The target is the divalent cation tolerance protein CutA from Maritimibacter, or possibly one domain of it: MTDAVEVQITYPDEAAAHGAAAMLVEARLIACGQVGRVTSVYTWEGAVEDEPEWLLTAKTLHAALPALAERVRASHPYDVPQITALPVAWSTPDYLAWIAESVDA

The starting binder is a nanobody (VHH) of 118 residues: QVQLVESGGGLVQPGGSLRLSCAASGFTLSDYRVNWYRQVPGQGLEWVTSINTDGDTYYADSVKGRFTVSRDNPKSTVSLQMNSLKPEDTGVYYCMAIHRYNRHDIHWGQGTQVTVSS

Here is the predicted structure of the unmutated complex.
Amino acid sequence: MTDAVEVQITYPDEAAAHGAAAMLVEARLIACGQVGRVTSVYTWEGAVEDEPEWLLTAKTLHAALPALAERVRASHPYDVPQITALPVAWSTPDYLAWIAESVDA
Amino acid sequence: QVQLVESGGGLVQPGGSLRLSCAASGFTLSDYRVNWYRQVPGQGLEWVTSINTDGDTYYADSVKGRFTVSRDNPKSTVSLQMNSLKPEDTGVYYCMAIHRYNRHDIHWGQGTQVTVSS
């Protein structure tokens, strides 16, 4: 079991996702983030909707999650944003060490 | 007709105060988080403050302690009280309302100019 987690956060536009990644890296709350365009599919008022969103996939430590979530919620445009963490079951030792060096937990 | 409209901008000296208003018509603002952004000439859009549907407030570090955001759901308005204004607060201020759960349900205002000059 590693101390690393991958955090997924969705944004309404690319600039918001990139700005969040930059802010979180500068705050040392994540080691890195990847931004990708996704299509979100969900039900609203009885209809299935699909809409473009931008997914920030970030590498960090479990211990950083409370501070990370607080920082994201403060400036996030959504009222209830997706902020979900997946445990990293395995990674290479050098990569895990780099994550730990990059994050202030 | 669905609209979100800012008002209250103007010219003020450093150290002065302004109160901006963001008024909704044609929809129920109580279901929406309201975000305030500002655009400074030569720079991109900067997040300033937000108030969520539960009434929790959030502030950028640059305005914390000087700005206060509040909502009046019966009147479908959000107010931004700006005190101790500085020249760097100059810009066009936009409010944006986004539905608590339907992230596609977004309304932008047209902006109101705030100018702080010495």

The site centers on a CutA loop running from His76 to Val80, together with the end of the preceding helix (Arg73 to Ser75) and the strand residues Trp44, Glu51 and Glu53. The nanobody's CDR1 and CDR2 meet the helix and loop, while CDR3 reaches across the loop to the strands. Residues are numbered sequentially along each chain, not by an antibody scheme.

Every structure here, and every gain, loss or tie, is a computational estimate rather than a measurement. Each mutant is made from, and compared with, the best design so far, called the current lead. Substitutions are always in the nanobody.

The first mutant is p.Tyr101Gln, in CDR3, where the tyrosine rests against CutA's Val80. Predicted affinity falls, and the complex can no longer be modelled with confidence. Glutamine is smaller and more polar, so it may cover the valine less well than an aromatic ring does.

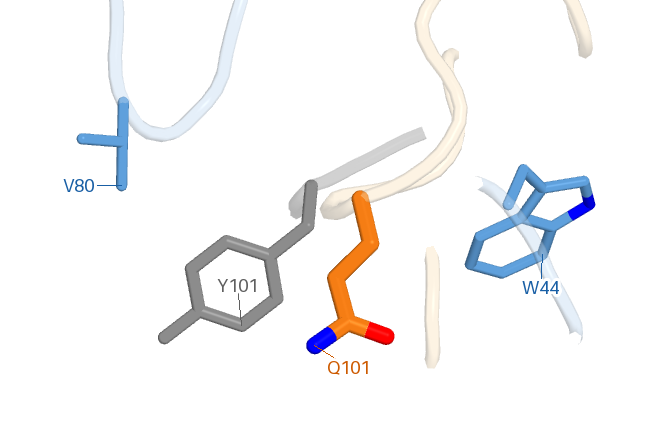
The p.Tyr101Gln substitution with CutA's Trp44 and Val80, showing the old side chain in gray, the new one in orange and target residues in blue. Dashes in these pictures mark polar contacts in a single prediction; the discussion ignores those that don't recur across predictions.

Nearby in CDR3, p.Arg103His replaces an arginine that forms a salt bridge with the target's Glu53, hydrogen bonds to Thr10 and lies along Tyr78. The predicted effect is negative, with no reliable placement of the binder. Histidine is shorter and mostly uncharged at neutral pH, and probably cannot reach the same polar partners.

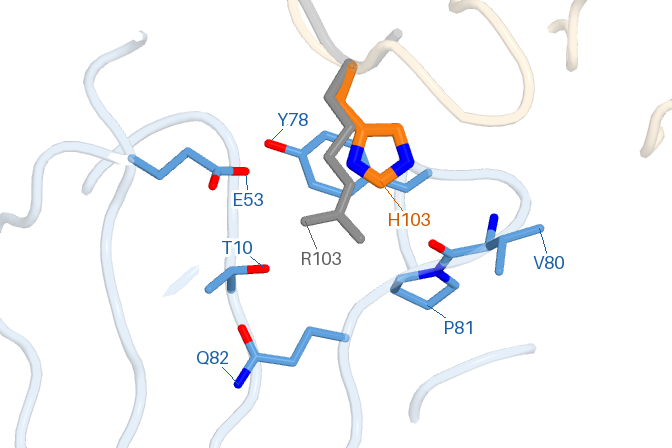
Position 103 in p.Arg103His, with target residues including Thr10, Glu53 and Tyr78.

In CDR2, p.Asn52Glu alters a residue that only grazes CutA's Arg73 and Asp79. The substitution is computed to be strongly unfavorable, and the binding mode becomes uncertain. Although glutamate could in principle pair with Arg73, it would also bring negative charge near Asp79, which may account for the loss.

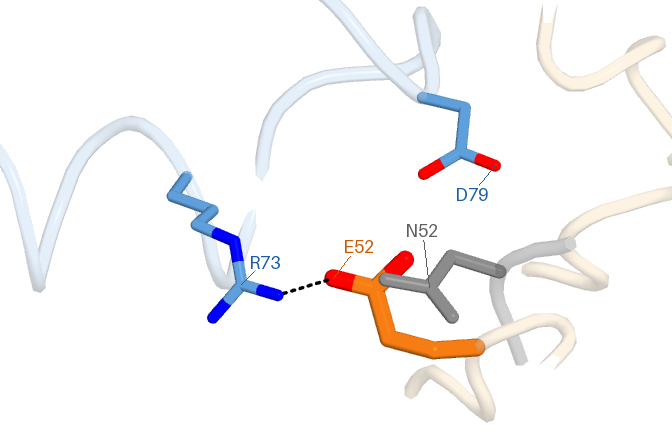
A view of p.Asn52Glu beside the target's Arg73 and Asp79.

The mutant p.Tyr58Leu changes a CDR2 tyrosine that hydrogen bonds to Arg73 and leans on Ala74 in the target helix. Predicted affinity falls sharply, and no dependable structure emerges. Leucine lacks the hydroxyl group, and its branched shape may fit poorly where a flat ring lay.

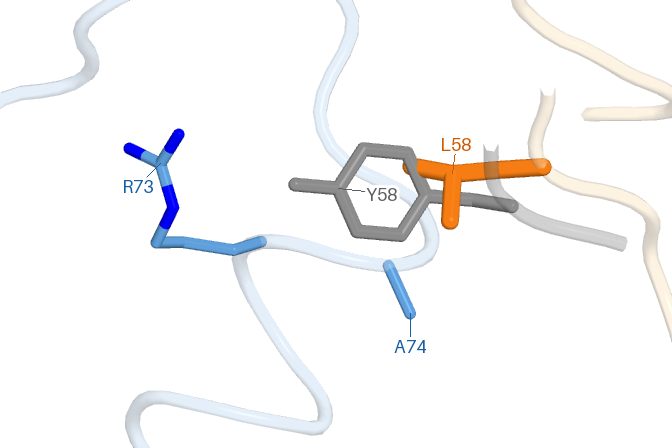
The p.Tyr58Leu substitution next to CutA's Arg73 and Ala74.

With p.Tyr58Met, the same tyrosine and its contacts with Arg73 and Ala74 are exchanged for a flexible, unbranched side chain. The predicted effect is strongly negative, again without a trustworthy model. Branching alone therefore seems not to explain the leucine result: in the starting design, neither of these sizeable nonpolar residues stands in for tyrosine.

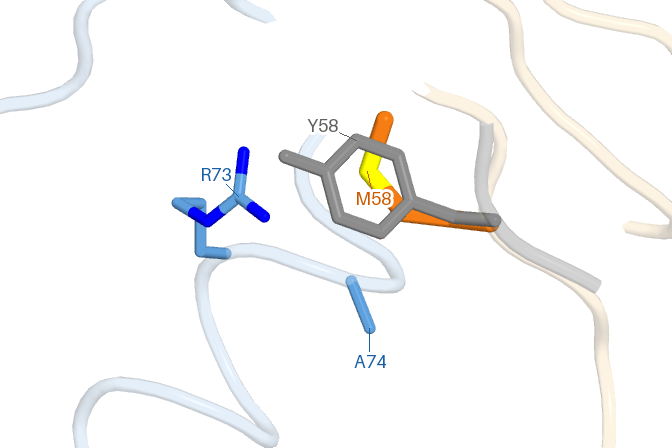
CutA's Arg73 and Ala74 around the p.Tyr58Met substitution.

The double mutant p.Asn35Ile/p.Tyr58Ala changes that tyrosine together with Asn35 of CDR1, which touches the target's Pro77 and hydrogen bonds to its backbone. The pair is computed to be favorable and becomes the current lead.

Ile35 keeps a nonpolar contact with Pro77, Ala58 still meets Ala74, and the nanobody shifts on the target. Its framework residues Leu45 and Trp47 now reach CutA's Ala15 and Met23, respectively, and its Ser50 bonds to the backbone of Ala74. In exchange, the binder's Thr53 loses its hydrogen bonding to Asp79, and Arg33 no longer rests against that residue. Isoleucine suits a proline ring, and alanine may leave room for a shift that leucine or methionine would not, but neither substitution can be credited alone. The tyrosine's bond to Arg73 is evidently dispensable in this arrangement.

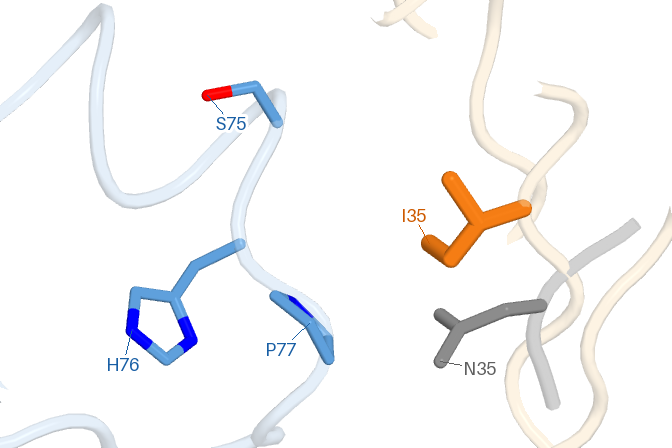
The p.Asn35Ile substitution with the target's Ser75, His76 and Pro77.

Next comes p.Arg103Tyr. In the current lead, this arginine pairs with CutA's Glu53 and lies against Tyr78. Predicted affinity is essentially unchanged, and arginine is retained. The tyrosine preserves the Tyr78 contact and trades the salt bridge for hydrogen bonds to the backbone of Asp79 and Val80. Elsewhere, the binder's Arg33 bonds to the backbone of Tyr78 instead of Arg73 and Ala74, Ser50 loses its bond to Ala74, and Trp108 meets the target's Asp13. These gains and losses appear to cancel.

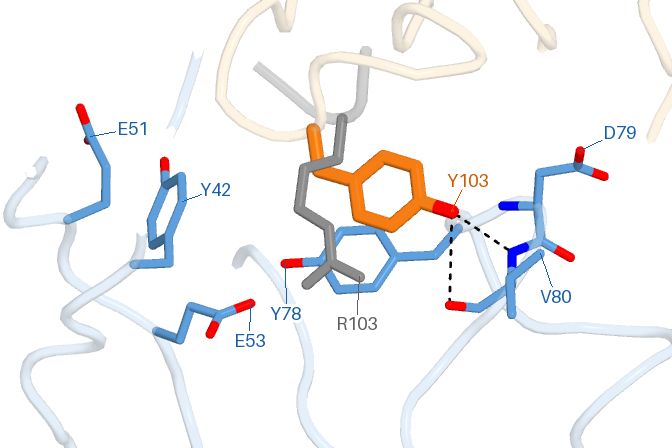
Position 103 in p.Arg103Tyr, among CutA residues including Glu53, Tyr78, Asp79 and Val80.

The mutant p.Arg103Phe puts a plain phenyl ring in place of the same arginine, the partner of the target's Glu53 and Tyr78. This is computed to be highly unfavorable, and the binder's position is left in doubt. Phenylalanine differs from the tolerated tyrosine only by a hydroxyl, which suggests that this position needs a polar tip able to reach a partner.

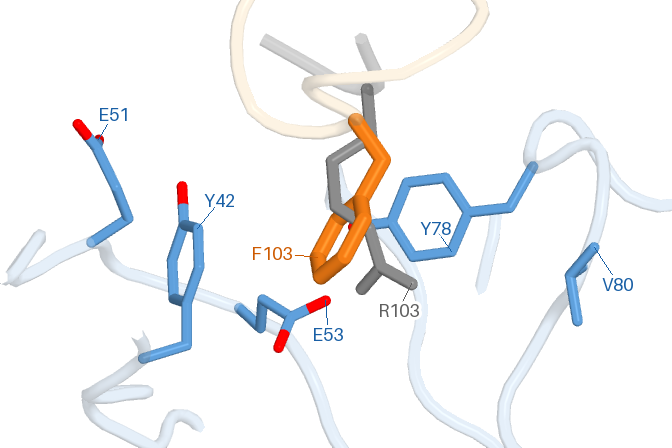
A close-up of p.Arg103Phe with the target's Tyr42, Glu51, Glu53, Tyr78 and Val80.

In CDR1, p.Arg33Lys replaces an arginine that hydrogen bonds to the backbone of CutA's Arg73, Ala74 and His76. Predicted affinity rises, and this mutant takes over as the current lead. Lysine keeps only the bond to His76, while the binder's Trp47 leaves Met23 and its Ser50 loses the bond to Ala74. The contacts do not explain the gain. Possibly the compact ammonium group fits more easily than a broad guanidinium among the exposed carbonyls at the end of the helix.

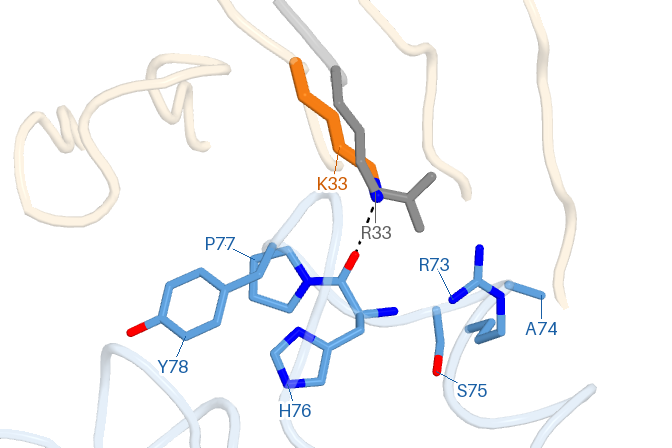
The p.Arg33Lys substitution beside the CutA segment from Arg73 to Tyr78.

The mutant p.Ile35Ala/p.Asn102Asp shortens the CDR1 residue that covers the target's Pro77 and adds a charge to a CDR3 residue resting on Trp44. Predicted affinity falls steeply. Asp102 hydrogen bonds to Trp44, but Ala35 has no persistent target contact. The binder's Tyr37, Leu45 and Ser50 gain bonds to the target backbone, while its Ala58 and Ile106 lose contact with Ala74 and Pro12, respectively. Lost nonpolar contact is a plausible cause, although the new charge could also contribute.

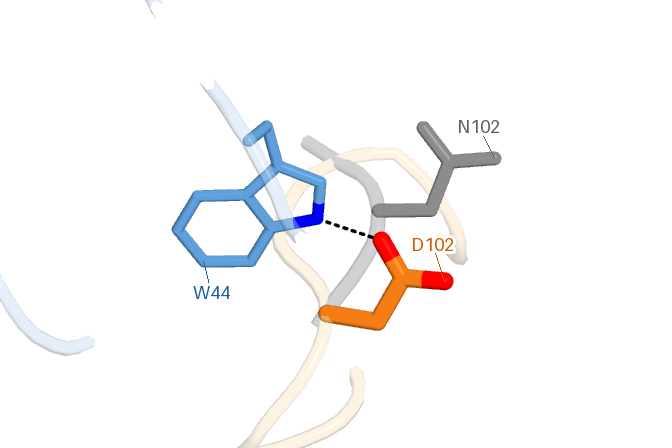
The p.Asn102Asp substitution and the target's Trp44.

Toward the end of CDR3, p.Ile106Leu swaps the side chain touching CutA's Pro12 for its isomer. The predicted effect is positive, making this the current lead. Leucine stays against Pro12, the binder's Ile98 now joins it there, and the framework residue Trp108 gains a hydrogen bond to the target's Asp13. Moving the branch point one carbon outward probably lets these neighbors settle more closely around the target loop.

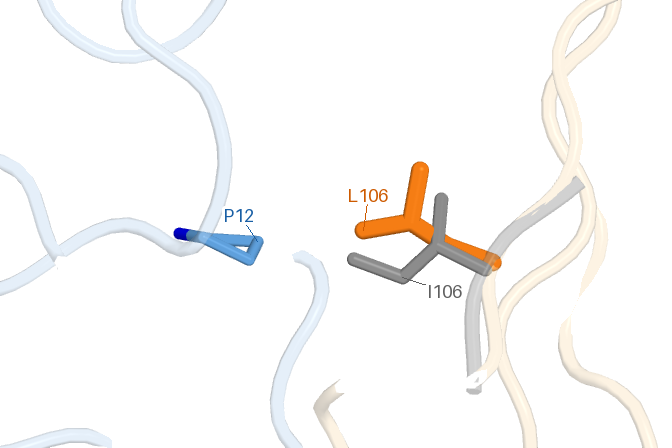
CutA's Pro12 with the p.Ile106Leu substitution.

In CDR2, p.Ser50Arg lengthens a residue that makes only glancing contact with the target's Ala74 and Ser75. The change is computed to be about neutral and is not carried forward. Arg50 bonds to the backbone of Ala74, and the binder's Lys33 gains contact with Pro77 and bonds to the backbone of Pro77 and Tyr78. The cost of ordering a long charged side chain and stripping away its water may offset these additions.

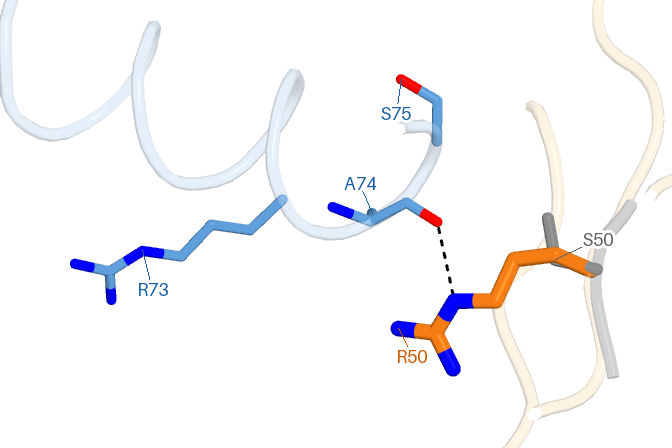
The p.Ser50Arg substitution near the target's Arg73, Ala74 and Ser75.

The mutant p.Arg103Trp places the largest aromatic side chain where arginine pairs with CutA's Glu53 and flanks Tyr78. The predicted effect is negative and large. Tryptophan spreads over the target's Ser40, Tyr42, Glu53 and Tyr78, but no hydrogen bond replaces the salt bridge, and the binder's Met96 loses touch with Pro77. Taken with histidine, phenylalanine and tyrosine, this suggests that broad coverage cannot make up for a well-placed polar interaction here.

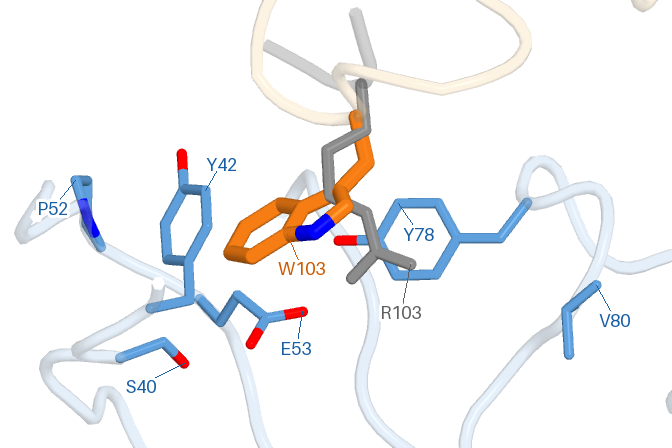
Position 103 in p.Arg103Trp, with CutA residues including Ser40, Tyr42, Glu53 and Tyr78.

With p.Lys33Arg, the lysine bonded to the backbone of the target's His76 reverts to the starting residue. Predicted affinity falls markedly. Arginine now only skims His76, Pro77 and Tyr78, without recovering its earlier hydrogen bonds, and the binder's Trp108 loses its bond to Asp13. The arrangement of the current lead seems to leave the larger charged group no good position.

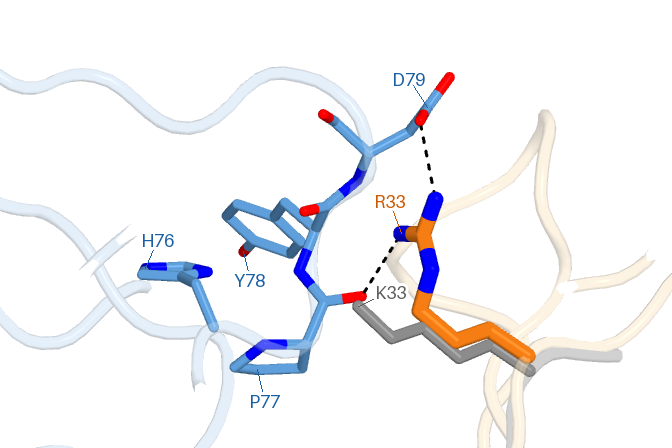
A view of p.Lys33Arg with the target's His76, Pro77, Tyr78 and Asp79.

Two CDR3 positions change in p.Met96Val/p.Tyr101Met. The methionine at 96 lies against CutA's Pro77, whereas Tyr101 by now only brushes Trp44. The combination is computed to be strongly unfavorable. Val96 makes no lasting target contact, and Met101 remains marginal. The binder's Ile98 leaves Pro12 and Trp108 leaves Asp13, while Lys33, Tyr37 and Ser50 gain bonds to the backbone of the target helix. Valine is probably too short to reach Pro77, though an effect of Met101 on the shape of CDR3 cannot be excluded.

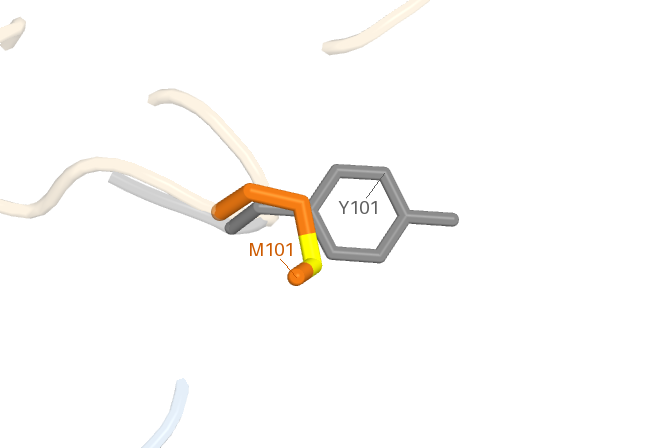
The p.Tyr101Met substitution, with the old binder laid onto the new pose and no target residue close enough to be drawn.

The mutant p.Ile98Val/p.Arg100Gly trims two CDR3 residues: an isoleucine touching the target's Pro12, Pro77 and Tyr78, and an arginine at the fringe of Asp79. Predicted affinity falls substantially. Val98 keeps Pro77 and Tyr78 but meets Asp79 instead of Pro12, and Gly100 forms backbone-to-backbone hydrogen bonds with Asp79 and Val80. Further bonds to the target backbone appear, yet the binder's Lys33, Ile35 and Ala58 lose their holds on His76, Pro77 and Ala74, respectively. A smaller side chain, a more flexible loop or both may disturb the nonpolar fit.

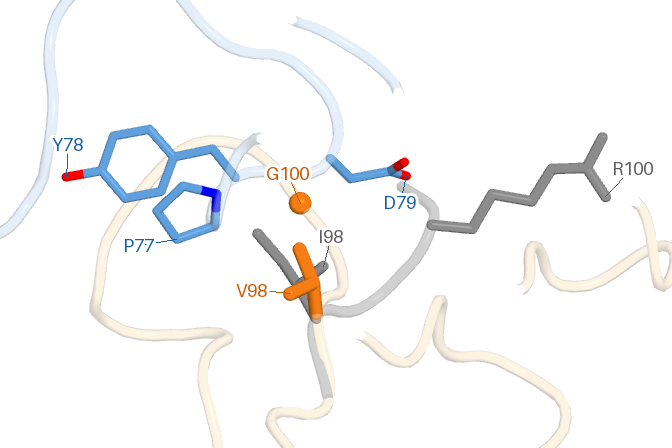
The p.Ile98Val/p.Arg100Gly substitutions with CutA's Pro77, Tyr78 and Asp79, the old binder laid onto the new pose.

In p.Lys33Ile/p.Ser50Tyr, the lysine bonded to the backbone of CutA's His76 is replaced along with the serine at the edge of Ala74 and Ser75. The predicted effect is severely negative, and the modelled placement is unreliable. Isoleucine's side chain cannot donate a hydrogen bond, and tyrosine may crowd the helix, but their effects cannot be separated.

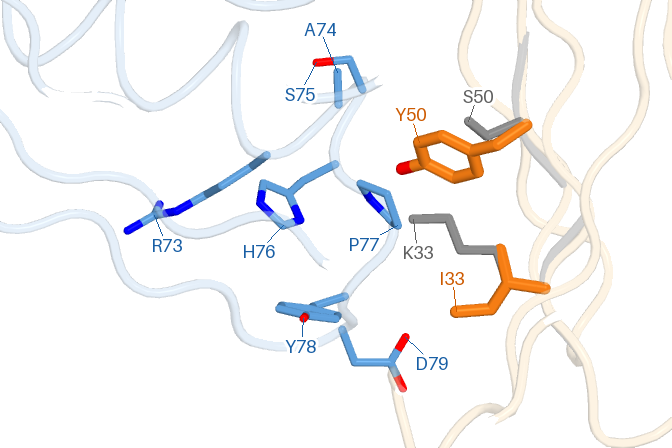
The p.Lys33Ile/p.Ser50Tyr variant laid onto the earlier design's pose, with the target's Arg73 to Asp79.

The best design overall is p.Arg33Lys/p.Asn35Ile/p.Tyr58Ala/p.Ile106Leu. It is computed to be far more favorable than the starting nanobody, and its interface is predicted with confidence.

Its sequence is: QVQLVESGGGLVQPGGSLRLSCAASGFTLSDYKVIWYRQVPGQGLEWVTSINTDGDTAYADSVKGRFTVSRDNPKSTVSLQMNSLKPEDTGVYYCMAIHRYNRHDLHWGQGTQVTVSS

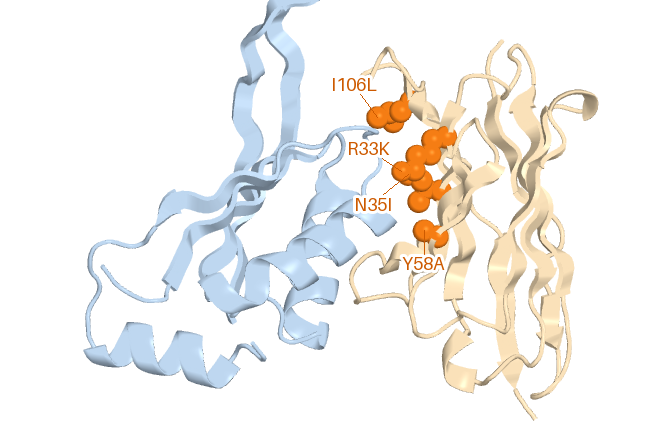
The whole final complex, with CutA in pale blue, the nanobody in pale orange and the side chains that differ from the start as orange spheres.

For this face of CutA, the predictions favor close nonpolar cover of the target's Pro77, Tyr78 and Pro12. The binder's Ile35 and Met96 meet Pro77, Leu106 meets Pro12, and Ile98 spans the patch. Alongside them, Trp47 and a small residue at 58, adopted together with Ile35, sit against the target's Ala74, and Leu45 reaches Ala15.

The favored polar contacts are specific. Lysine at binder position 33 bonds to the backbone of His76. Position 103 calls for a long side chain with a polar tip, either arginine paired with Glu53 or tyrosine bonded to the loop backbone. In the final model, the binder's Asp61 also pairs with the target's Arg71, and Trp108 bonds to Asp13, although neither binder position was varied.

The predictions disfavor histidine, phenylalanine or tryptophan at 103, a return to arginine at 33 and, in the starting design, glutamate at 52, leucine or methionine at 58, and glutamine at 101. They also caution against shortening residues 35, 96 and 98, though each was shortened only alongside another substitution. In those mutants, added hydrogen bonds did not make up for the predicted loss that accompanied poorer cover of the target's prolines.